The target was a rubrerythrin diiron-binding domain-containing protein.

Target sequence: MVIIKKLSKMIGEELNDAEKYIECALKYKDEHPALAKLFAALSSEEMEHHNRLHAAVVQIINEYRQTQGEPPEAMQAVYDYVHEQQIEKATEIKLMQATFREP

Starting nanobody, numbered sequentially along the chain: EVQLVESGGGLVQPGGSLRLSCAASGFTSLLRYNIGWVRRAPGKGEELVARTFLVFDDTSYADSVKGRFTISADISKNTAYLQMNSLRVEDTAVYYCAKLSDGIGSPSDFIDYWGQGTLVTVSS

The predicted pose of the binder on its target:
Amino acid sequence: MVIIKKLSKMIGEELNDAEKYIECALKYKDEHPALAKLFAALSSEEMEHHNRLHAAVVQIINEYRQTQGEPPEAMQAVYDYVHEQQIEKATEIKLMQATFREP
Amino acid sequence: EVQLVESGGGLVQPGGSLRLSCAASGFTSLLRYNIGWVRRAPGKGEELVARTFLVFDDTSYADSVKGRFTISADISKNTAYLQMNSLRVEDTAVYYCAKLSDGIGSPSDFIDYWGQGTLVTVSS
């Protein structure tokens, strides 16, 4: 489905933005603590965007199953692979956010 | 490869509390999985009582346990928990920690793995 490919690209962009922000937050935590807190907050907002887009993907796939049956195996395999890579990135971002919150 | 080991079950009086633990091994972080607690009472089917998918900040509970049970995780110990408060006789069951589908390759209520279970008995 073309819409799943588009949403997957958008999810990737949100994760890249979230990563950039949390890296900045960690970099400036000591020298510019107020700015670092802003970057951490922006990172969290991008992760919220990621969460909402992911939920939309799951909903679309579920609706497809209800009306069409299982998605074609080749399409499902490609999306499974991309999804696993995005989960790995999201996990790394969440761990960096936790590191930022440590004293 | 991936293993889930439950502990913390036992005998408790109605109104009491119990905390179940689910230690995960064979993977890097529980953060990346949809983790849940499923219970099975004698003569009954399975009930998913709580689940959390931490990477998405997505947590939900069955209506039968809302307000009484809390799922949580300690990522540094790679362990999930189910805090059960205000226990009732009808909560008596074997409780299983489970890795659930993320909803992509199979429906989100599909159980990929579950452990051996831990018995919770609520009786006077």

All structures and binding effects described here were predicted by computation, and none was measured.

The first variant combined p.Leu54Tyr, p.Val55Glu and p.Ile104Asp. In the starting binder, Leu54 grazed target Lys94, Val55 rested on target Ala90, and Ile104 lay against target Ile61, Tyr79 and His83. The predicted effect on affinity was severely detrimental, and the starting design remained the baseline. No reliable binding geometry emerged, possibly because two nonpolar contact residues had become carboxylates, which are costly to bury.

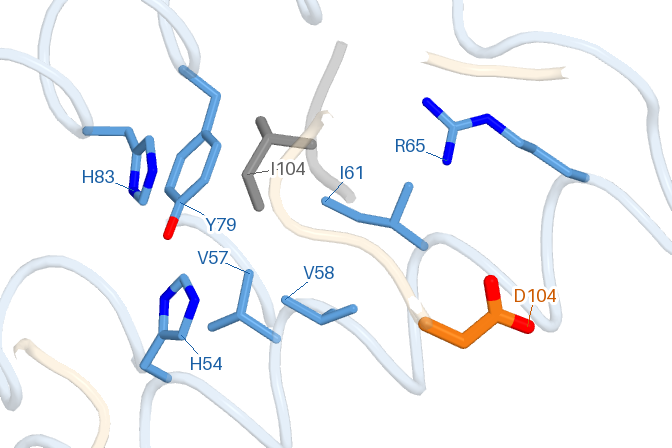
Binder p.Ile104Asp, laid onto the earlier pose, with the old side chain gray, the new one orange, and target residues including Ile61, Tyr79 and His83 blue. These views use one predicted model apiece and draw its polar contacts as dashes; a bond that most other predictions lack is treated as absent in the text.

Next came p.Val55Ile, p.Phe56Gln and p.Asp57His. Beside Val55, binder Phe56 had nestled among target His50, Asn51, His54, His83 and Ile87, while binder Asp57 formed a salt bridge with target Lys94. The variant was dropped, being predicted to bind far worse. It could not be placed with confidence; losing an aromatic ring and an ion pair together was a plausible cause.

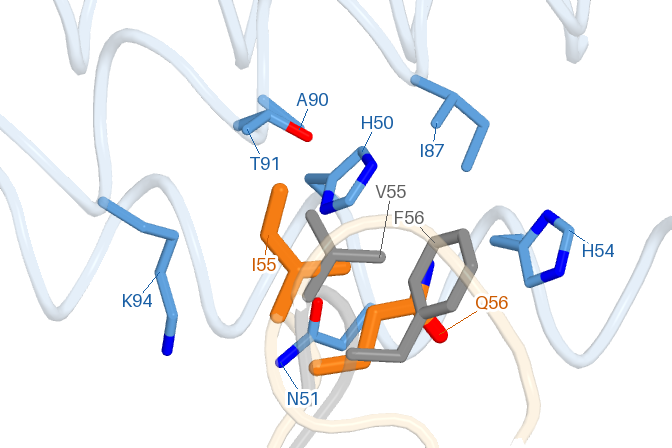
Binder p.Phe56Gln and p.Val55Ile, laid onto the earlier pose, near target His50, His54 and Ala90.

The edits p.Arg32Asn, p.Val55Trp and p.Gly105Gln replaced an arginine paired with target Glu84, the valine on target Ala90, and a glycine with a backbone hydrogen bond to target Arg65. Relative to the baseline, they were predicted to be highly detrimental to binding. The modelled complex was uncertain, so crowding by the bulky tryptophan remained only a conjecture.

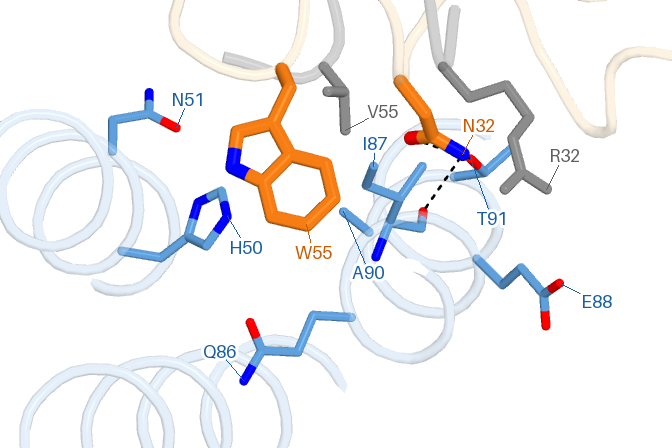
Binder p.Val55Trp and p.Arg32Asn near target Ile87, Ala90 and Thr91.

With p.Val55Ile, p.Phe56Glu and p.Ser106Ile, the same valine and phenylalanine changed alongside a serine that brushed target Arg65. For predicted binding, the combination was very harmful. No dependable arrangement was found. A carboxylate was probably a poor substitute for a ring lying against the target's histidines and Ile87.

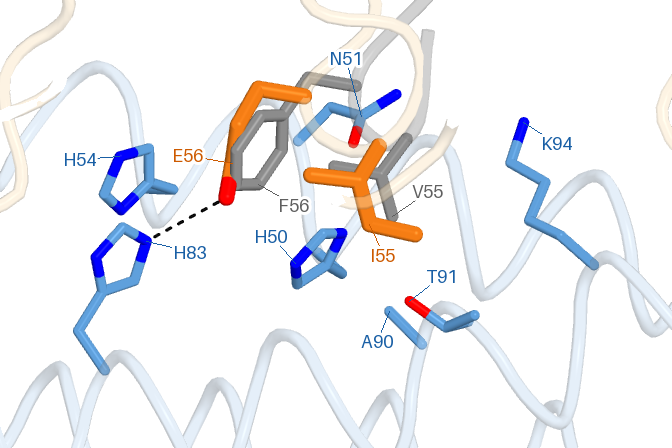
Binder p.Phe56Glu and p.Val55Ile near target His50, His54, His83 and Ala90.

Another variant carried p.Arg32Ala, p.Phe56Tyr and p.Asp102Thr. Binder Arg32 had contacted target Glu84 and Ile87, and Phe56 the histidine cluster; binder Asp102 had hydrogen-bonded to target His83 while sitting near the like-charged Glu84. This form was predicted to grip the target more tightly and became the baseline.

Binder Tyr56 stayed against target His50 and His54 and added a hydrogen bond to His83. Binder Thr102 met target Ile87 and made a backbone bond to His83, while the new alanine hardly reached the target. The added hydroxyl and relief of charge repulsion may have outweighed the lost salt bridge, although their contributions could not be separated.

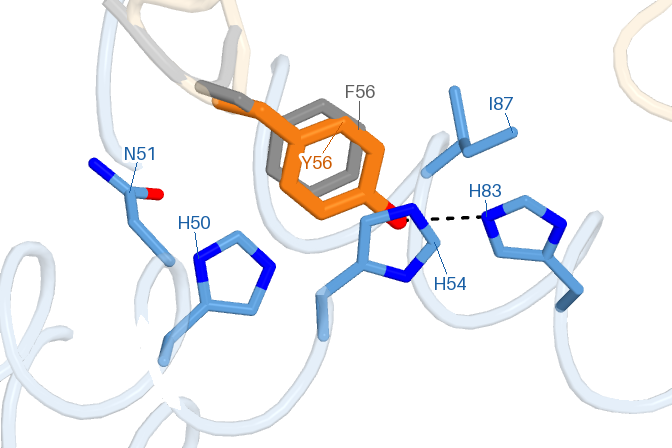
Binder p.Phe56Tyr among target His50, Asn51, His54 and His83.

The pair p.Tyr56Ala and p.Asp57Glu altered that tyrosine and the aspartate bonded to target Asn51 and Lys94. The variant's affinity was estimated to be far lower than that of the baseline. Its position on the target was unresolved. Removing the ring probably left the histidine cluster uncovered, and the longer glutamate may also have fitted poorly.

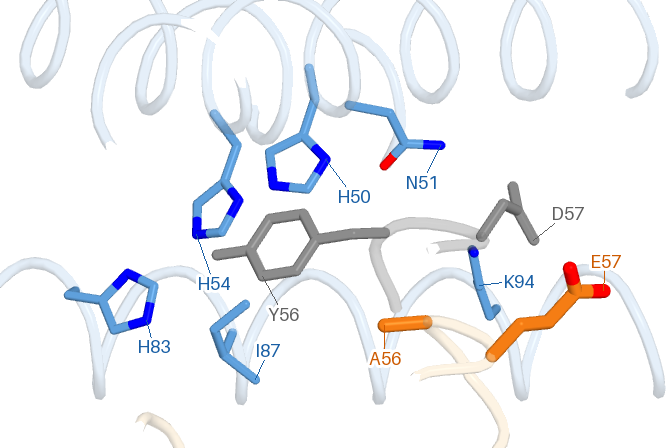
Binder p.Tyr56Ala and p.Asp57Glu near target His50, Asn51, His54 and Lys94.

Then came p.Leu30Ile, p.Gly103Arg and p.Ile104Leu. Binder Leu30 had no persistent contact, Gly103 skimmed target Asp80, and Ile104 lay against target Ile61, Gln76, Tyr79 and Asp80. The predicted effect on affinity was beneficial, and all three edits entered the baseline.

Binder Arg103 formed salt bridges with target Glu70 and Asp80 and leaned on Gln76, despite the nearby positive charge of target Arg65. Binder Leu104 fitted against target Ile61, Tyr79 and His83, with backbone bonds to Arg65, Gln76 and Asp80. Since binder Ile30 still made no lasting contact, the gain probably arose from charge pairing and fit in CDR3, the third binding loop.

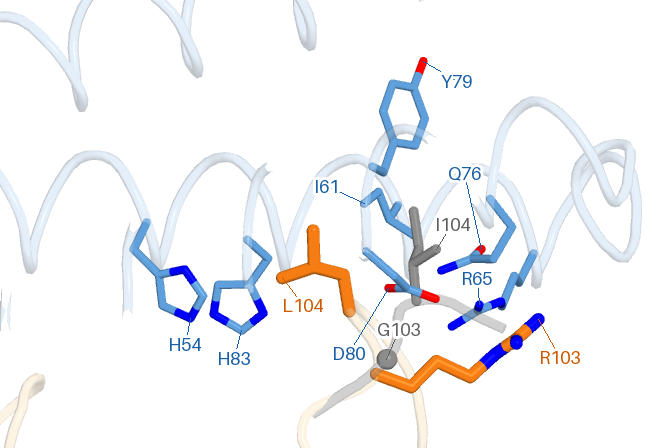
Binder p.Ile104Leu and p.Gly103Arg near target Ile61, Gln76, Tyr79 and Asp80.

The edits p.Val55Trp and p.Tyr56Asn replaced the valine on target Ala90 and Thr91 and the tyrosine among the target's histidines. This variant was discarded, with far worse predicted binding. Binder Trp55 took over the histidine cluster, Asn56 kept only a backbone bond to target Asn51, and backbone bonds to target Lys94 and His83 disappeared. Supplying the ring from the neighbouring position apparently disturbed the surrounding interface.

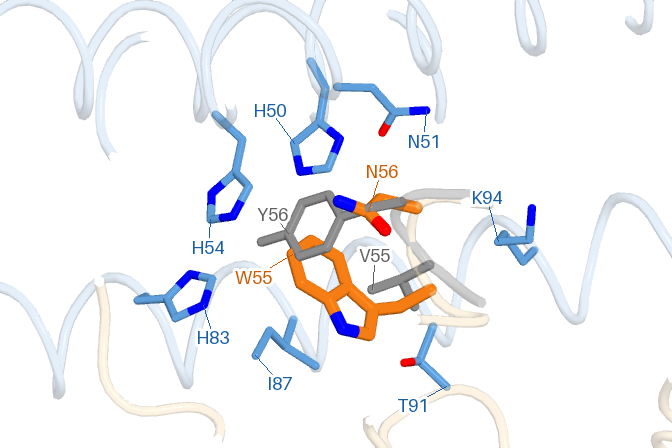
Binder p.Val55Trp and p.Tyr56Asn near target His50, Asn51, His54 and His83.

In p.Ala32Leu with p.Arg103His, the outgoing alanine had only grazed target Ile87 and Thr91, whereas the arginine had paired with target Glu70 and Asp80. Relative to the baseline, the edits were expected to be detrimental to binding. Binder Leu32 reached target Glu88 and Thr91, and His103 hydrogen-bonded to target Arg65, Gln76 and Asp80. These contacts seemingly did not repay the salt bridges lost with a mostly neutral histidine.

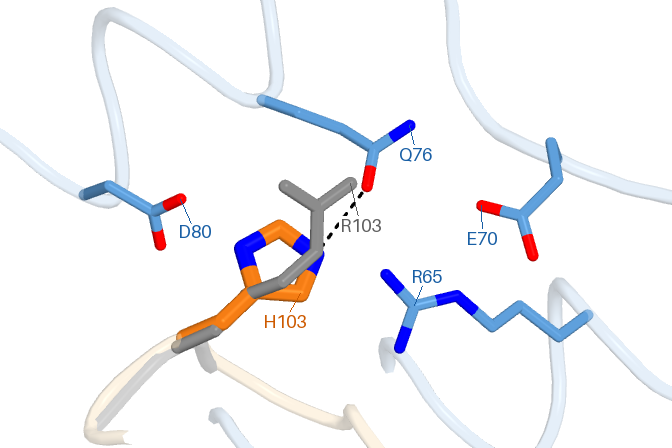
Binder p.Arg103His near target Arg65, Glu70, Gln76 and Asp80.

The set p.Ala32Val, p.Leu54Phe and p.Arg103Tyr changed the same two sites and a leucine with a backbone bond to target Lys94. For modelled binding, it was harmful. Binder Val32 settled against target Ile87 and Thr91, but Phe54 lost the backbone bond, and Tyr103 merely rested on target Asp80. Here too, added nonpolar contact appeared not to compensate for lost polar interactions.

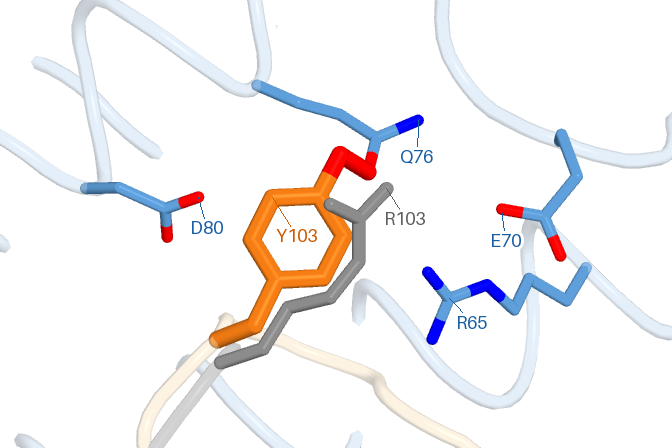
Binder p.Arg103Tyr near target Glu70, Gln76 and Asp80.

The edits p.Val55Ala and p.Thr102Ser shortened the valine on target Ala90 and Thr91 and the threonine on target Ile87. This form was predicted to grip the target much less tightly. Binder Ala55 made only glancing contacts, Ser102 kept its backbone bond but left target Ile87, and binder Tyr56 lost its hydrogen bond to target His54. The deleted methyl groups may have helped seat both loops.

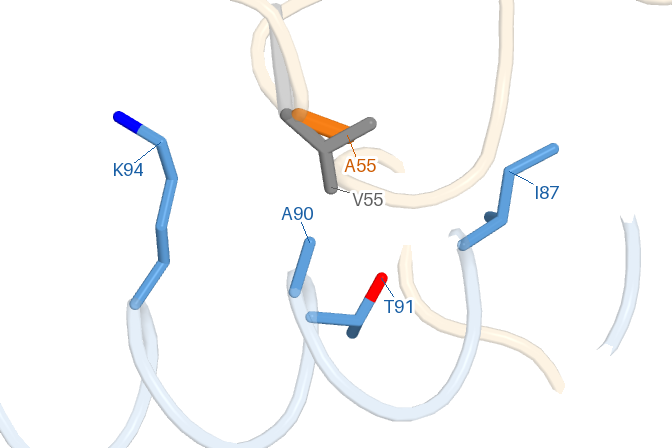
Binder p.Val55Ala near target Ile87, Ala90 and Thr91.

Another variant paired p.Val55Ala with p.Leu104Phe, replacing the same valine and the leucine against target Ile61, Tyr79 and His83. Its affinity was estimated to be far below that of the baseline. Binder Ala55 again touched little, and Phe104 lacked the contact with target His83 and the backbone bonds to Arg65 and Gln76. The recurrence cast suspicion on the alanine, although it was never tested alone.

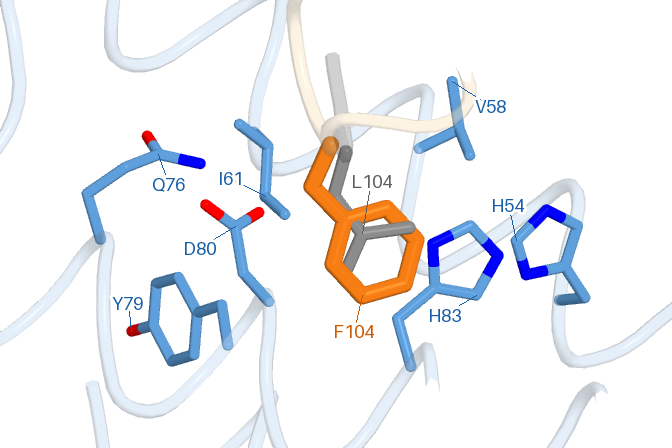
Binder p.Leu104Phe near target Ile61, Tyr79, Asp80 and His83.

The edits p.Phe53Gln, p.Tyr56Phe and p.Ser106Tyr changed a ring on target Ile87, the tyrosine bonded to target His54 and His83, and a serine skimming target Asn62 and Arg65. The computed effect on affinity was strongly detrimental. Binder Gln53 scarcely reached target Ile87, Phe56 lacked the hydroxyl's bonds, and Tyr106 found no stable partner. Binder Arg103 also lost its bridge to target Glu70, suggesting that losses accumulated across both loops.

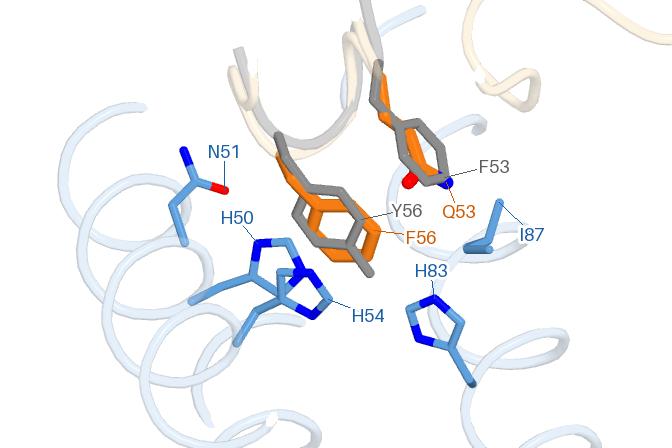
Binder p.Tyr56Phe and p.Phe53Gln near target His54, His83 and Ile87.

Next, p.Phe53Leu, p.Leu104Met and p.Ser106Asp altered the ring on target Ile87, the leucine beside target Tyr79, and the peripheral serine. The variant was set aside, as it was predicted to bind far worse. Neither Leu53 nor Asp106 of the binder held a steady contact, and Met104 kept target Ile61 but lost Tyr79 and His83. Hydrophobicity without the matching shape appeared insufficient.

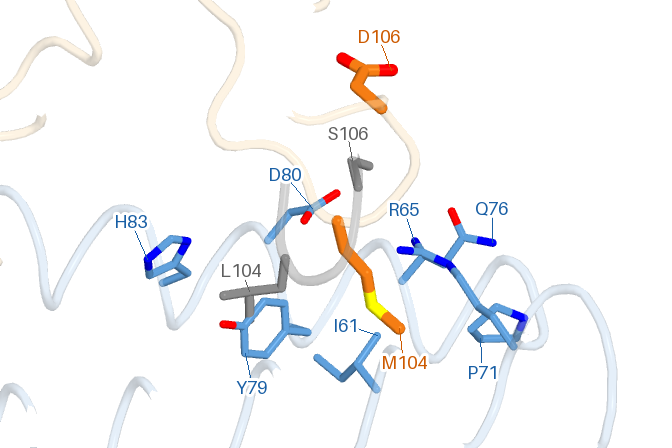
Binder p.Leu104Met and p.Ser106Asp near target Ile61, Arg65 and Tyr79.

The pair p.Phe53Leu and p.Arg103Asn replaced that same ring and the arginine bridging target Glu70 and Asp80. Relative to the baseline, it was expected to be severely detrimental to binding. Binder Leu53 again missed target Ile87, and Asn103 touched target Asp80 without ion pairing. The drop exceeded those of the earlier variants replacing Arg103, suggesting that binder Phe53 mattered too.

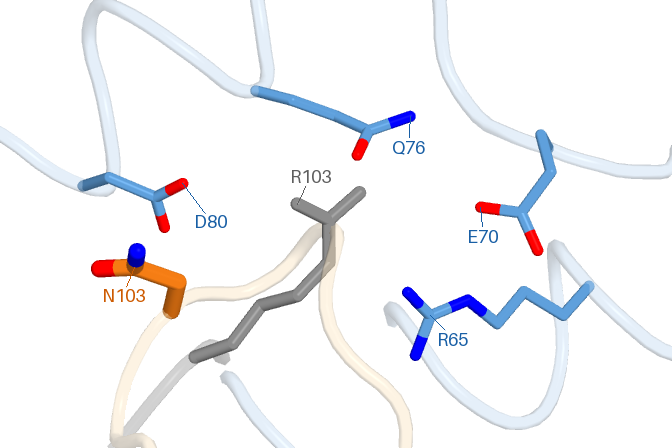
Binder p.Arg103Asn near target Arg65, Glu70 and Asp80.

The edits p.Leu54Pro and p.Gly105Arg replaced the leucine backbone-bonded to target Lys94 and a glycine that brushed target Val58, Ile61, Asn62 and Arg65. For predicted binding, the pair was beneficial, and it joined the baseline.

Binder Pro54 preserved the backbone bond. Binder Arg105 lay along target Gln76, Ala77 and Asp80, forming a salt bridge and a backbone bond with Asp80, against which binder Arg103 now simply rested. Binder Asp57 regained a hydrogen bond to target Asn51, although Tyr56 gave up some packing. The new arginine plausibly suited this acidic site, and proline may have stiffened its loop, but neither edit was isolated.

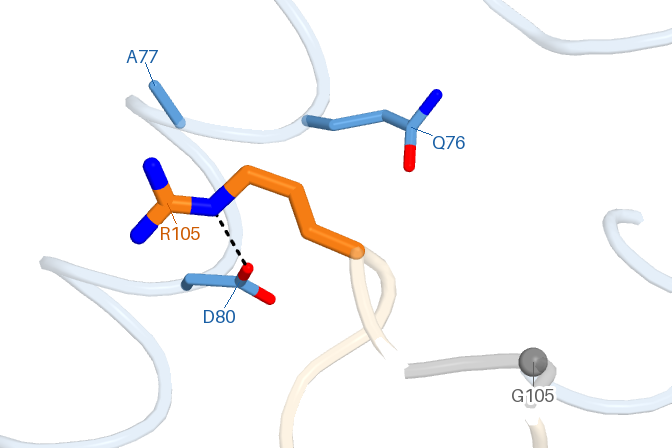
Binder p.Gly105Arg near target Gln76, Ala77 and Asp80, with the old binder laid onto the new pose.

The set p.Asp57Gly, p.Arg103Ser and p.Leu104Tyr changed the aspartate bonded to target Asn51 and Lys94, the arginine on target Asp80, and the leucine against target Ile61, Gln76 and Tyr79. This form was predicted to grip the target far less tightly. Binder Ser103 hydrogen-bonded to target Asp80, Tyr104 extended to target His54 and Val57, and Arg105 gained a bridge to target Glu73. These gains did not explain the outcome; the loss of both of the aspartate's bonds, with a more flexible glycine in its place, may have outweighed them.

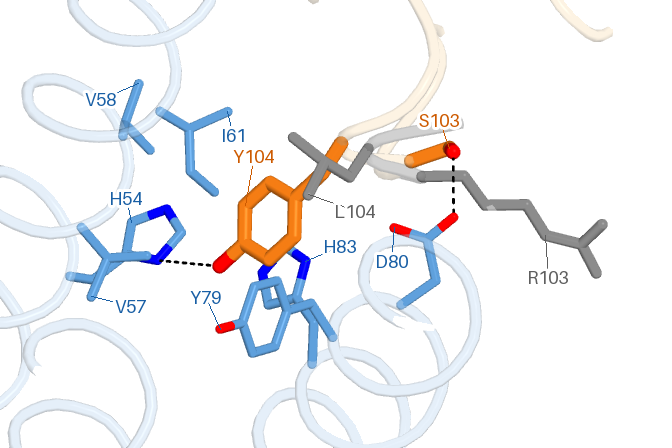
Binder p.Leu104Tyr and p.Arg103Ser near target His54, Val57, Tyr79 and Asp80.

The best design overall carried p.Leu30Ile, p.Arg32Ala, p.Leu54Pro, p.Phe56Tyr, p.Asp102Thr, p.Gly103Arg, p.Ile104Leu and p.Gly105Arg. It was predicted to bind far better than the starting nanobody, through a confidently modelled interface with the target's helices.

Final sequence: EVQLVESGGGLVQPGGSLRLSCAASGFTSILAYNIGWVRRAPGKGEELVARTFPVYDDTSYADSVKGRFTISADISKNTAYLQMNSLRVEDTAVYYCAKLSTRLRSPSDFIDYWGQGTLVTVSS

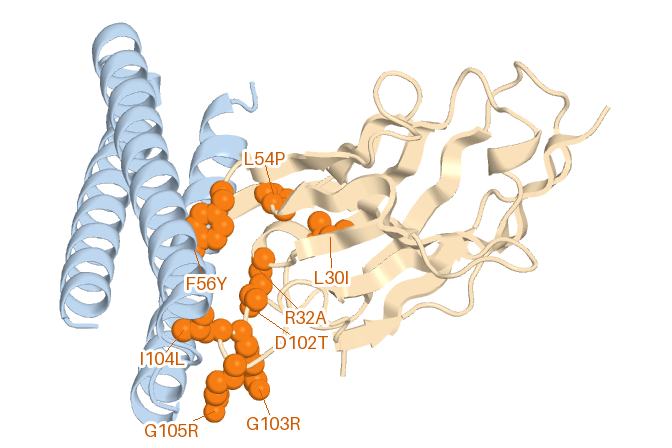
The whole final complex, with the target pale blue, the binder pale orange, and side chains that differ from the start as orange spheres.

The predictions favored a binder anchored mainly through its second and third loops. In the second, they favored an aromatic Phe53 on target Ile87, a compact, branched Val55 on target Ala90 and Thr91, and an acidic Asp57 facing target Lys94 and Asn51. Binder Tyr56 offered both a ring and a hydroxyl to the target's histidines, while position 54 bonded through the backbone and accepted proline. In the third loop, the preferred residues were a neutral Thr102 on target Ile87, an aliphatic Leu104 against target Ile61 and Tyr79, and arginines at 103 and 105 around target Asp80. The first loop added nonpolar support, with Leu31 on target Lys94 and Leu95 and Ala32 on target Thr91.

The predictions disfavored variants that removed the binder's ring at 53 or 56, resized Val55, replaced Asp57 or Arg103, or put a charged, aromatic or more flexible side chain at 104. Because every variant combined edits, these preferences were inferred from recurring patterns and were not established for any single residue.